A nanobody against a bacterial phosphopantetheine-binding protein

The starting design was a nanobody that sat against a largely helical face of a bacterial phosphopantetheine-binding protein, using all three CDRs and part of its framework. Every structure and outcome here was computed by a model, and none was measured at the bench. Residues are numbered sequentially along each chain, not by an antibody scheme.

Target sequence: MAVTANDVLELMKEAGIKASVVASLKNDVPLLSQGMDSLDIPIVAAAVEAKYGVKLSSAQSSQLKTINDLAAFLSK

Starting nanobody: QVQLQESGGGLVQPGGSLRLSCAASGTIVSLNFMGWYRQAPGKERELVASILPGGSTFYAESVEGRFTISRDNVKNTLYLQMNSLKPEDTAMYYCRDFLTNSWGQGTQVTVSS

Structure prediction before any mutation:
Amino acid sequence: MAVTANDVLELMKEAGIKASVVASLKNDVPLLSQGMDSLDIPIVAAAVEAKYGVKLSSAQSSQLKTINDLAAFLSK
Amino acid sequence: QVQLQESGGGLVQPGGSLRLSCAASGTIVSLNFMGWYRQAPGKERELVASILPGGSTFYAESVEGRFTISRDNVKNTLYLQMNSLKPEDTAMYYCRDFLTNSWGQGTQVTVSS
Repeated sequence: MAVTANDVLELMKEAGIKASVVASLKNDVPLLSQGMDSLDIPIVAAAVEAKYGVKLSSAQSSQLKTINDLAAFLSK
Repeated sequence: QVQLQESGGGLVQPGGSLRLSCAASGTIVSLNFMGWYRQAPGKERELVASILPGGSTFYAESVEGRFTISRDNVKNTLYLQMNSLKPEDTAMYYCRDFLTNSWGQGTQVTVSS
């Protein structure tokens, strides 16, 4: 089943990241480069596990920098 | 820090039902971002059900339609209602708080005729 960028954005909102922050994110820009709080990254990782059952290693987390990267990874 | 304690497991026949409870205590407890995992003998622990801060719930395909996660924030208790149980549901079941990465000690569910 394909996971889209919009699916990732909706998951971030469901995980409690403010909708105004999510609405401002660009899909191809690294999350930390566009003003996302670094403390939100563990929250996104937890939400990914909670929905998809996929635990992200620290190596995977460092390589999955954008919303599009994460959507592509989850589509595999 | 949150302390989690599961209960409600037991022996049940195929087709039966059980409700697991996860009582939470400690500092301020919200139960907003919680999950149930299970581990069968010889297998890795797997996520079974989750509930996110926004209220959305997600389920492993193997249990969807049969299991329901819920919470009671007055009692600080997370629940897993398990219906139409099958032998393959036999496992130790654990609750987890995703925000604190806290785990309970587990409760055994055994489904056999």

The core of the site was a shallow patch formed by the target's Ala46, Ala47 and Ala50, covered by the binder's Phe33 (CDR1), Phe98 (CDR3), Leu47 (framework), and Ser50 and Leu52 (CDR2). Beside it, the target's Glu49 made a salt bridge with Arg96 of CDR3 and a hydrogen bond with framework Tyr37. In CDR2, Gly54 and Ser56 hydrogen-bonded to the target's Glu14, Pro53 rested on its Ala15, and Phe58 lay along its Lys51. This design was the first parent, meaning the best so far, from which each mutant was made.

The S50R, L52R mutant, set against the parent, was predicted to be a far weaker binder. Ser50 had hydrogen-bonded to the backbone of the target's Ala50, while Leu52 touched Ala50 and Glu14. With the arginines the model found no reliable pose, probably because two long, charged side chains could not fit so close to the helix.

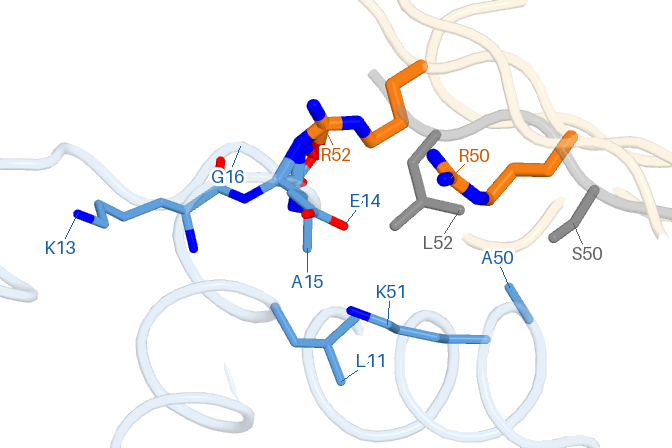
S50R and L52R near the target's Glu14, Ala50 and Lys51, with old side chains gray, new ones orange and target residues blue. Only one of the repeated predictions is pictured each time, with dashes for its possible hydrogen bonds; some don't hold up in repeat predictions, and the text doesn't count them.

According to the model, L52K with F58I likely diminished binding severely. The leucine's contacts and the ring against the target's Lys51 were given up together, and no convincing complex emerged. A lysine might seem to suit the target's Glu14, but here it may have put charge against Ala50.

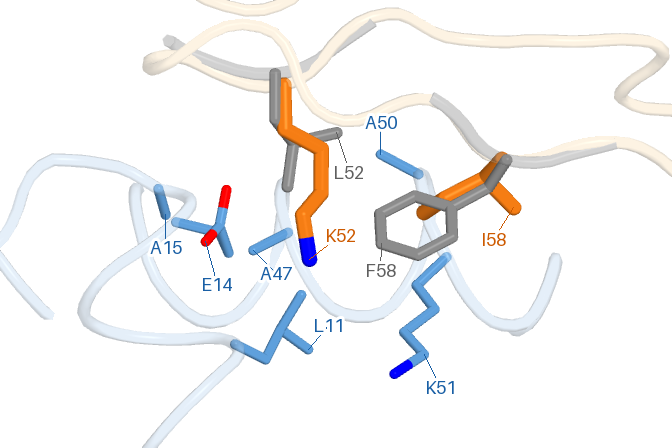
L52K and F58I laid onto the parent's pose, near the target's Glu14, Ala50 and Lys51.

Following L52T and S56Y, the target was expected to be bound much worse than by the parent. The binder shifted, and both new residues lay against the target's Lys51 instead of Glu14. Its Leu47, Pro53 and Gly54 also lost their contacts, suggesting that this stretch of CDR2 helped set the whole orientation.

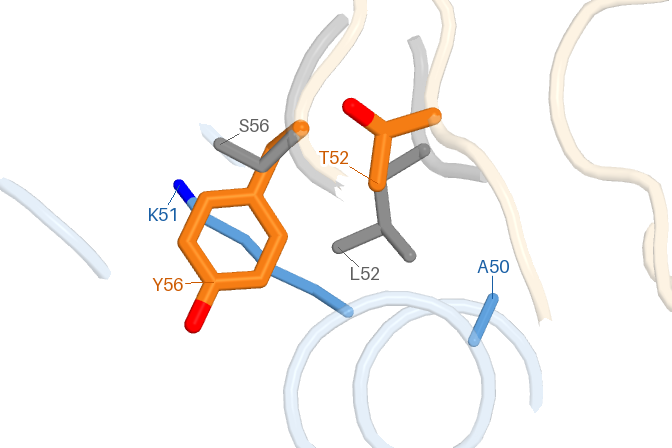
L52T and S56Y by the target's Ala50 and Lys51, with the parent laid onto the new pose.

The pair F33L, F98H fell far short of the parent in predicted binding. Both phenylalanines had covered the target's alanines, and the mutant could not be placed with confidence. A smaller side chain and a more polar one together may have covered that nonpolar patch too poorly.

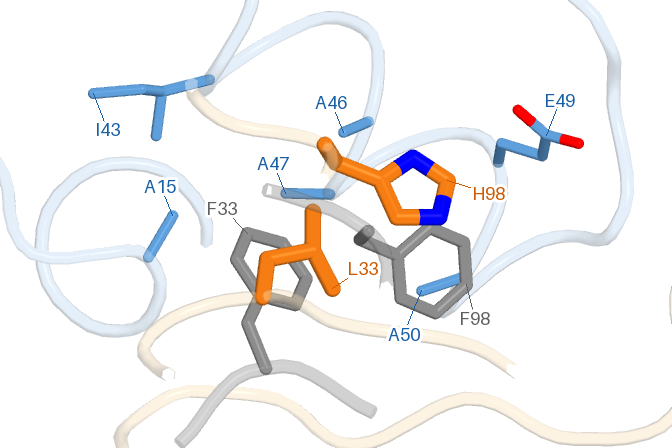
F33L and F98H beside the target's Ala46, Ala47, Glu49 and Ala50.

Next to the parent, the F33I, G54H mutant was predicted to bind better. Ile33 kept the contacts with the target's Ala46 and Ala47. Where Gly54 had made a backbone hydrogen bond to the target's Glu14, His54 leaned on that residue and bonded to the backbone of Lys13. The binder's Leu99, in CDR3, also came to touch the target's Ile43 and Ala46. The interface seemed to have spread at both edges, though neither change could take sole credit. This mutant became the parent.

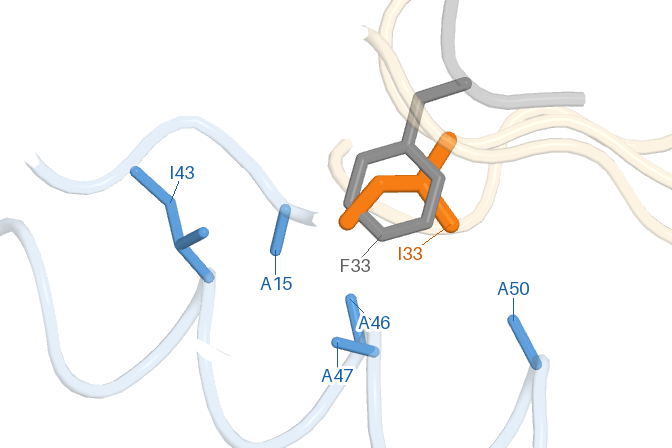
F33I near the target's Ile43, Ala46 and Ala47.

The I33F, S56G mutant was a far weaker binder than its parent in the model. The restored phenylalanine reached the target's Ala50 as well as Ala46 and Ala47, but the binder's Leu99 lost its hold. Ser56 had rested on the target's Glu14, whereas glycine made no lasting contact and may have loosened the loop.

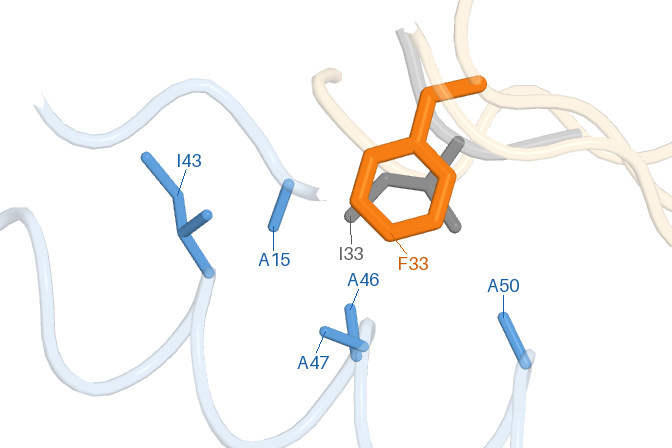
I33F beside the target's Ala46, Ala47 and Ala50.

By the model's account, I33F with F58W likely reduced binding sharply. Trp58 stayed against the target's Lys51 and added a hydrogen bond to its backbone, and both Phe33 and Leu52 of the binder reached the target's Ala50. However, the binder's Ser56 and Leu99 lost contact. Perhaps the larger rings held the edges of the interface away from the target.

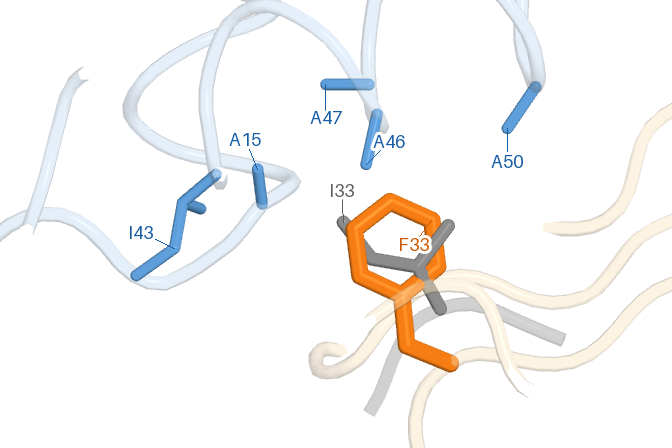
I33F near the target's Ile43, Ala46, Ala47 and Ala50.

After L52I and F98L, the target was predicted to be bound less well. Ile52 still met the target's Glu14, and Leu98 still covered Ala46, Glu49 and Ala50. The losses were indirect, as the binder's Ser56 left Glu14 and its Leu99 left Ala46. Isoleucine branches close to the backbone and may have nudged CDR2, but that was not tested alone.

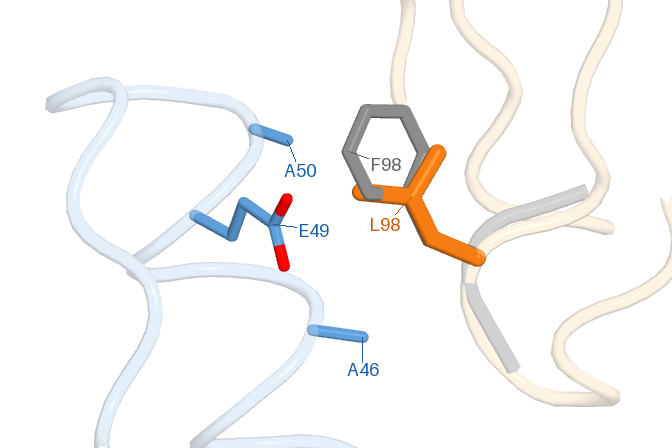
F98L against the target's Ala46, Glu49 and Ala50.

The F58I, R96L pair greatly underperformed the parent in predicted binding. Ile58 kept the contact with the target's Lys51, but Leu96 found no steady partner, and the binder's Leu99 slipped off Ala46. Losing the salt bridge to the target's Glu49 was the likeliest cause, since leucine cannot offset a carboxylate's charge.

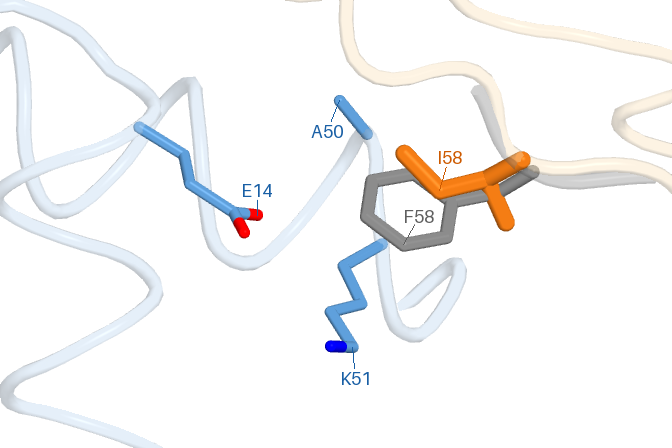
F58I near the target's Ala50 and Lys51.

Compared with the parent, the H54N, F98I mutant was expected to bind about equally well. Asn54 still leaned on the target's Glu14, trading the hydrogen bond with Lys13 for a backbone one with Glu14. Ile98 touched the same target residues as the phenylalanine, so an aromatic ring seemed unnecessary there. The parent was kept.

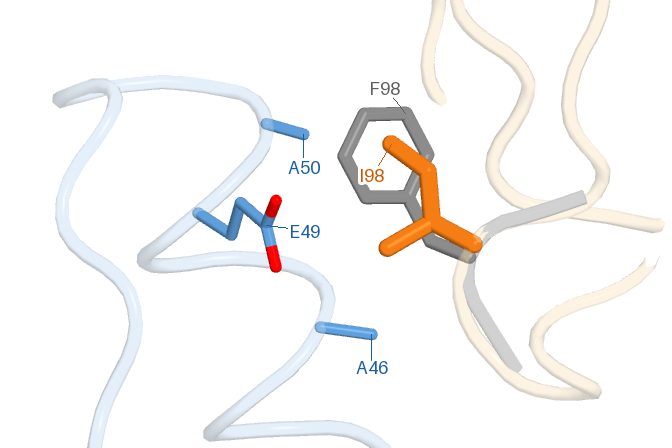
F98I against the target's Ala46, Glu49 and Ala50.

The P53A, S56Y mutant came out as a weaker predicted binder than the parent. Tyr56 kept the serine's contact with the target's Glu14, but Ala53 only grazed Glu14, Ala15 and Gly16, where proline had sat on Ala15. The binder's His54 also lost its bond to Lys13, so the rigid proline may have been holding the loop in shape.

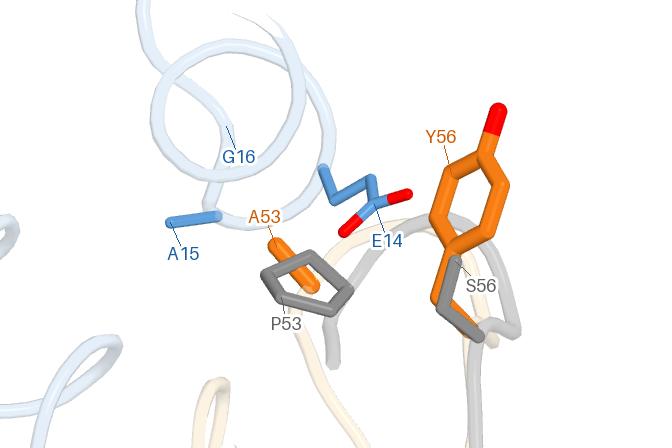
P53A and S56Y near the target's Glu14, Ala15 and Gly16.

The model indicated that I33R with F98W likely weakened binding greatly. Both original residues had lain on the target's alanine patch, and no dependable pose remained. That surface offered little to compensate an arginine's charge, and tryptophan may have been too bulky.

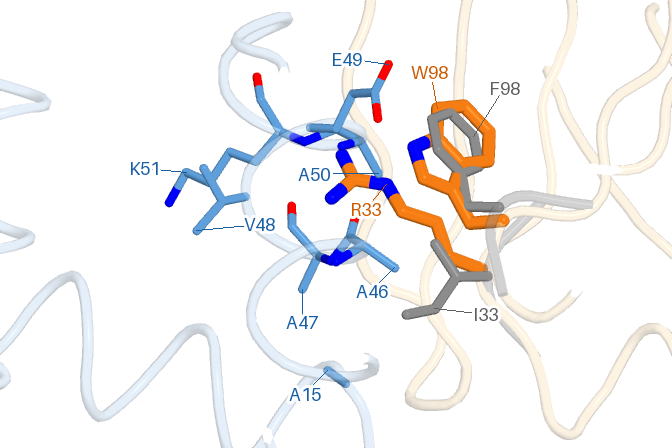
I33R and F98W laid onto the parent's pose, by the target's Ala46, Ala47, Glu49 and Ala50.

With I33L and L99V, the target was expected to be held far less well. Leu33 kept the contact with the target's Ala46 but lost Ala47, and Val99 no longer reached Ile43 or Ala46. Both changes were conservative, which hinted that shape mattered here as well as hydrophobicity.

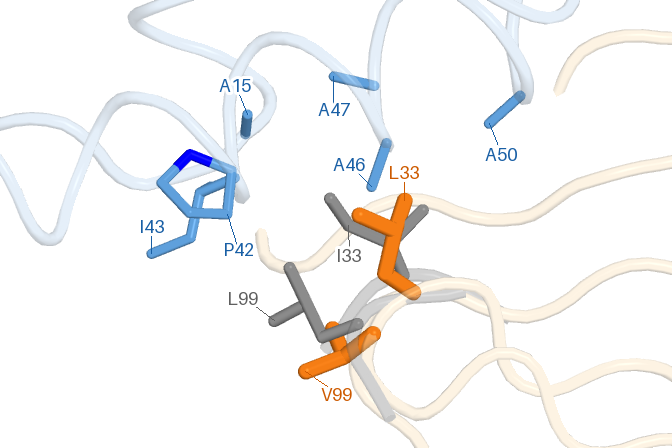
I33L and L99V near the target's Ile43, Ala46 and Ala47.

The L52K, R96Y pair trailed the parent by a wide margin in predicted binding. It replaced both the leucine on the target's Glu14 and the arginine paired with Glu49, and the model could not settle on a pose. Lysine may again have been unwelcome at 52, while tyrosine could supply no charge at 96.

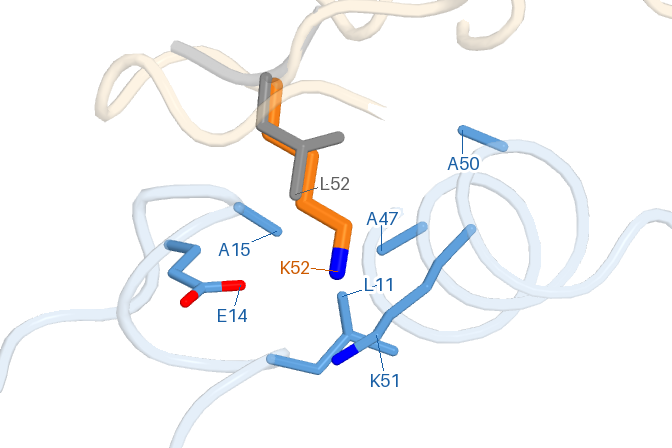
L52K laid onto the parent's pose, near the target's Glu14, Ala15 and Ala50.

Beside the parent, the F58E, F98S mutant was predicted to bind far worse. Glutamate could in principle have paired with the target's Lys51, but no trustworthy pose appeared. Replacing both rings with polar groups probably removed too much nonpolar cover from Lys51 and from Ala46 and Ala50.

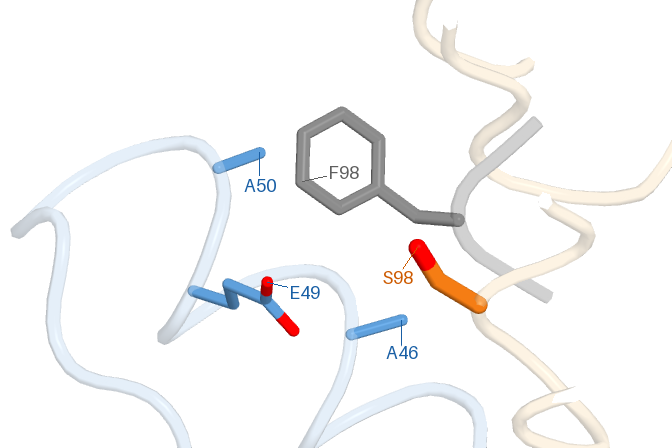
F98S by the target's Ala46, Glu49 and Ala50.

The F98L, L99T mutant, set against the parent, was predicted to be a stronger binder. Leu98 kept the phenylalanine's contacts with the target's Ala46, Glu49 and Ala50. Thr99 gave up the leucine's hold on Ile43 and Ala46, and the binder's Ser56 left Glu14, so the contacts did not explain the gain. Those peripheral contacts were apparently dispensable, which made them a doubtful explanation for the earlier losses. Both changes were kept.

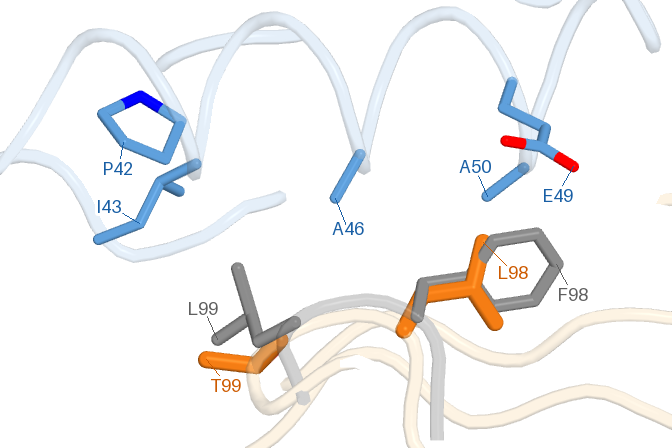
F98L and L99T near the target's Ile43, Ala46, Glu49 and Ala50.

That mutant was the best design overall, carrying F33I, G54H, F98L and L99T. It was predicted to bind better than the starting nanobody, with moderate confidence in the modelled interface.

Final nanobody: QVQLQESGGGLVQPGGSLRLSCAASGTIVSLNIMGWYRQAPGKERELVASILPHGSTFYAESVEGRFTISRDNVKNTLYLQMNSLKPEDTAMYYCRDLTTNSWGQGTQVTVSS

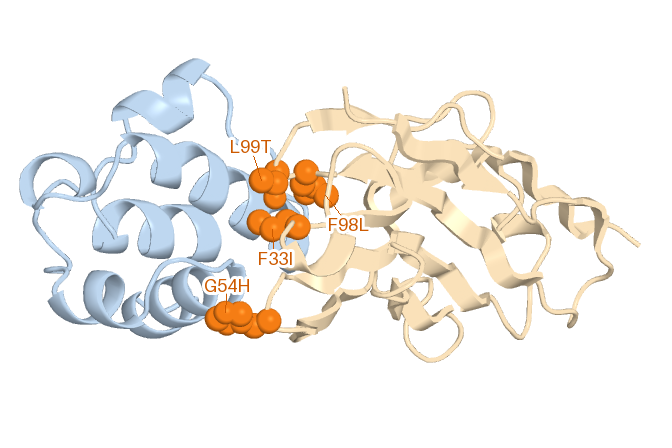
The final complex, with the target pale blue, the binder pale orange and side chains that differ from the start as orange spheres.

The predictions favored medium-sized aliphatic side chains over the target's Ala46, Ala47 and Ala50, with isoleucine at binder position 33 and leucine, or possibly isoleucine, at 98. They favored keeping Arg96 and Tyr37 on the target's Glu49, Ser50 and Leu47 on its Ala50, and Phe58 along its Lys51. Around the target's Lys13 to Ala15, the preferred CDR2 had Leu52, Pro53 and a histidine, or possibly asparagine, at 54 hydrogen-bonding to the target backbone. Position 99 did not need to touch the target. Because changes always came in pairs, each preference remained an inference, but the modelled results argued against charged residues at 33, 50 or 52, polar or oversized ones at 98, and any loss of the salt bridge.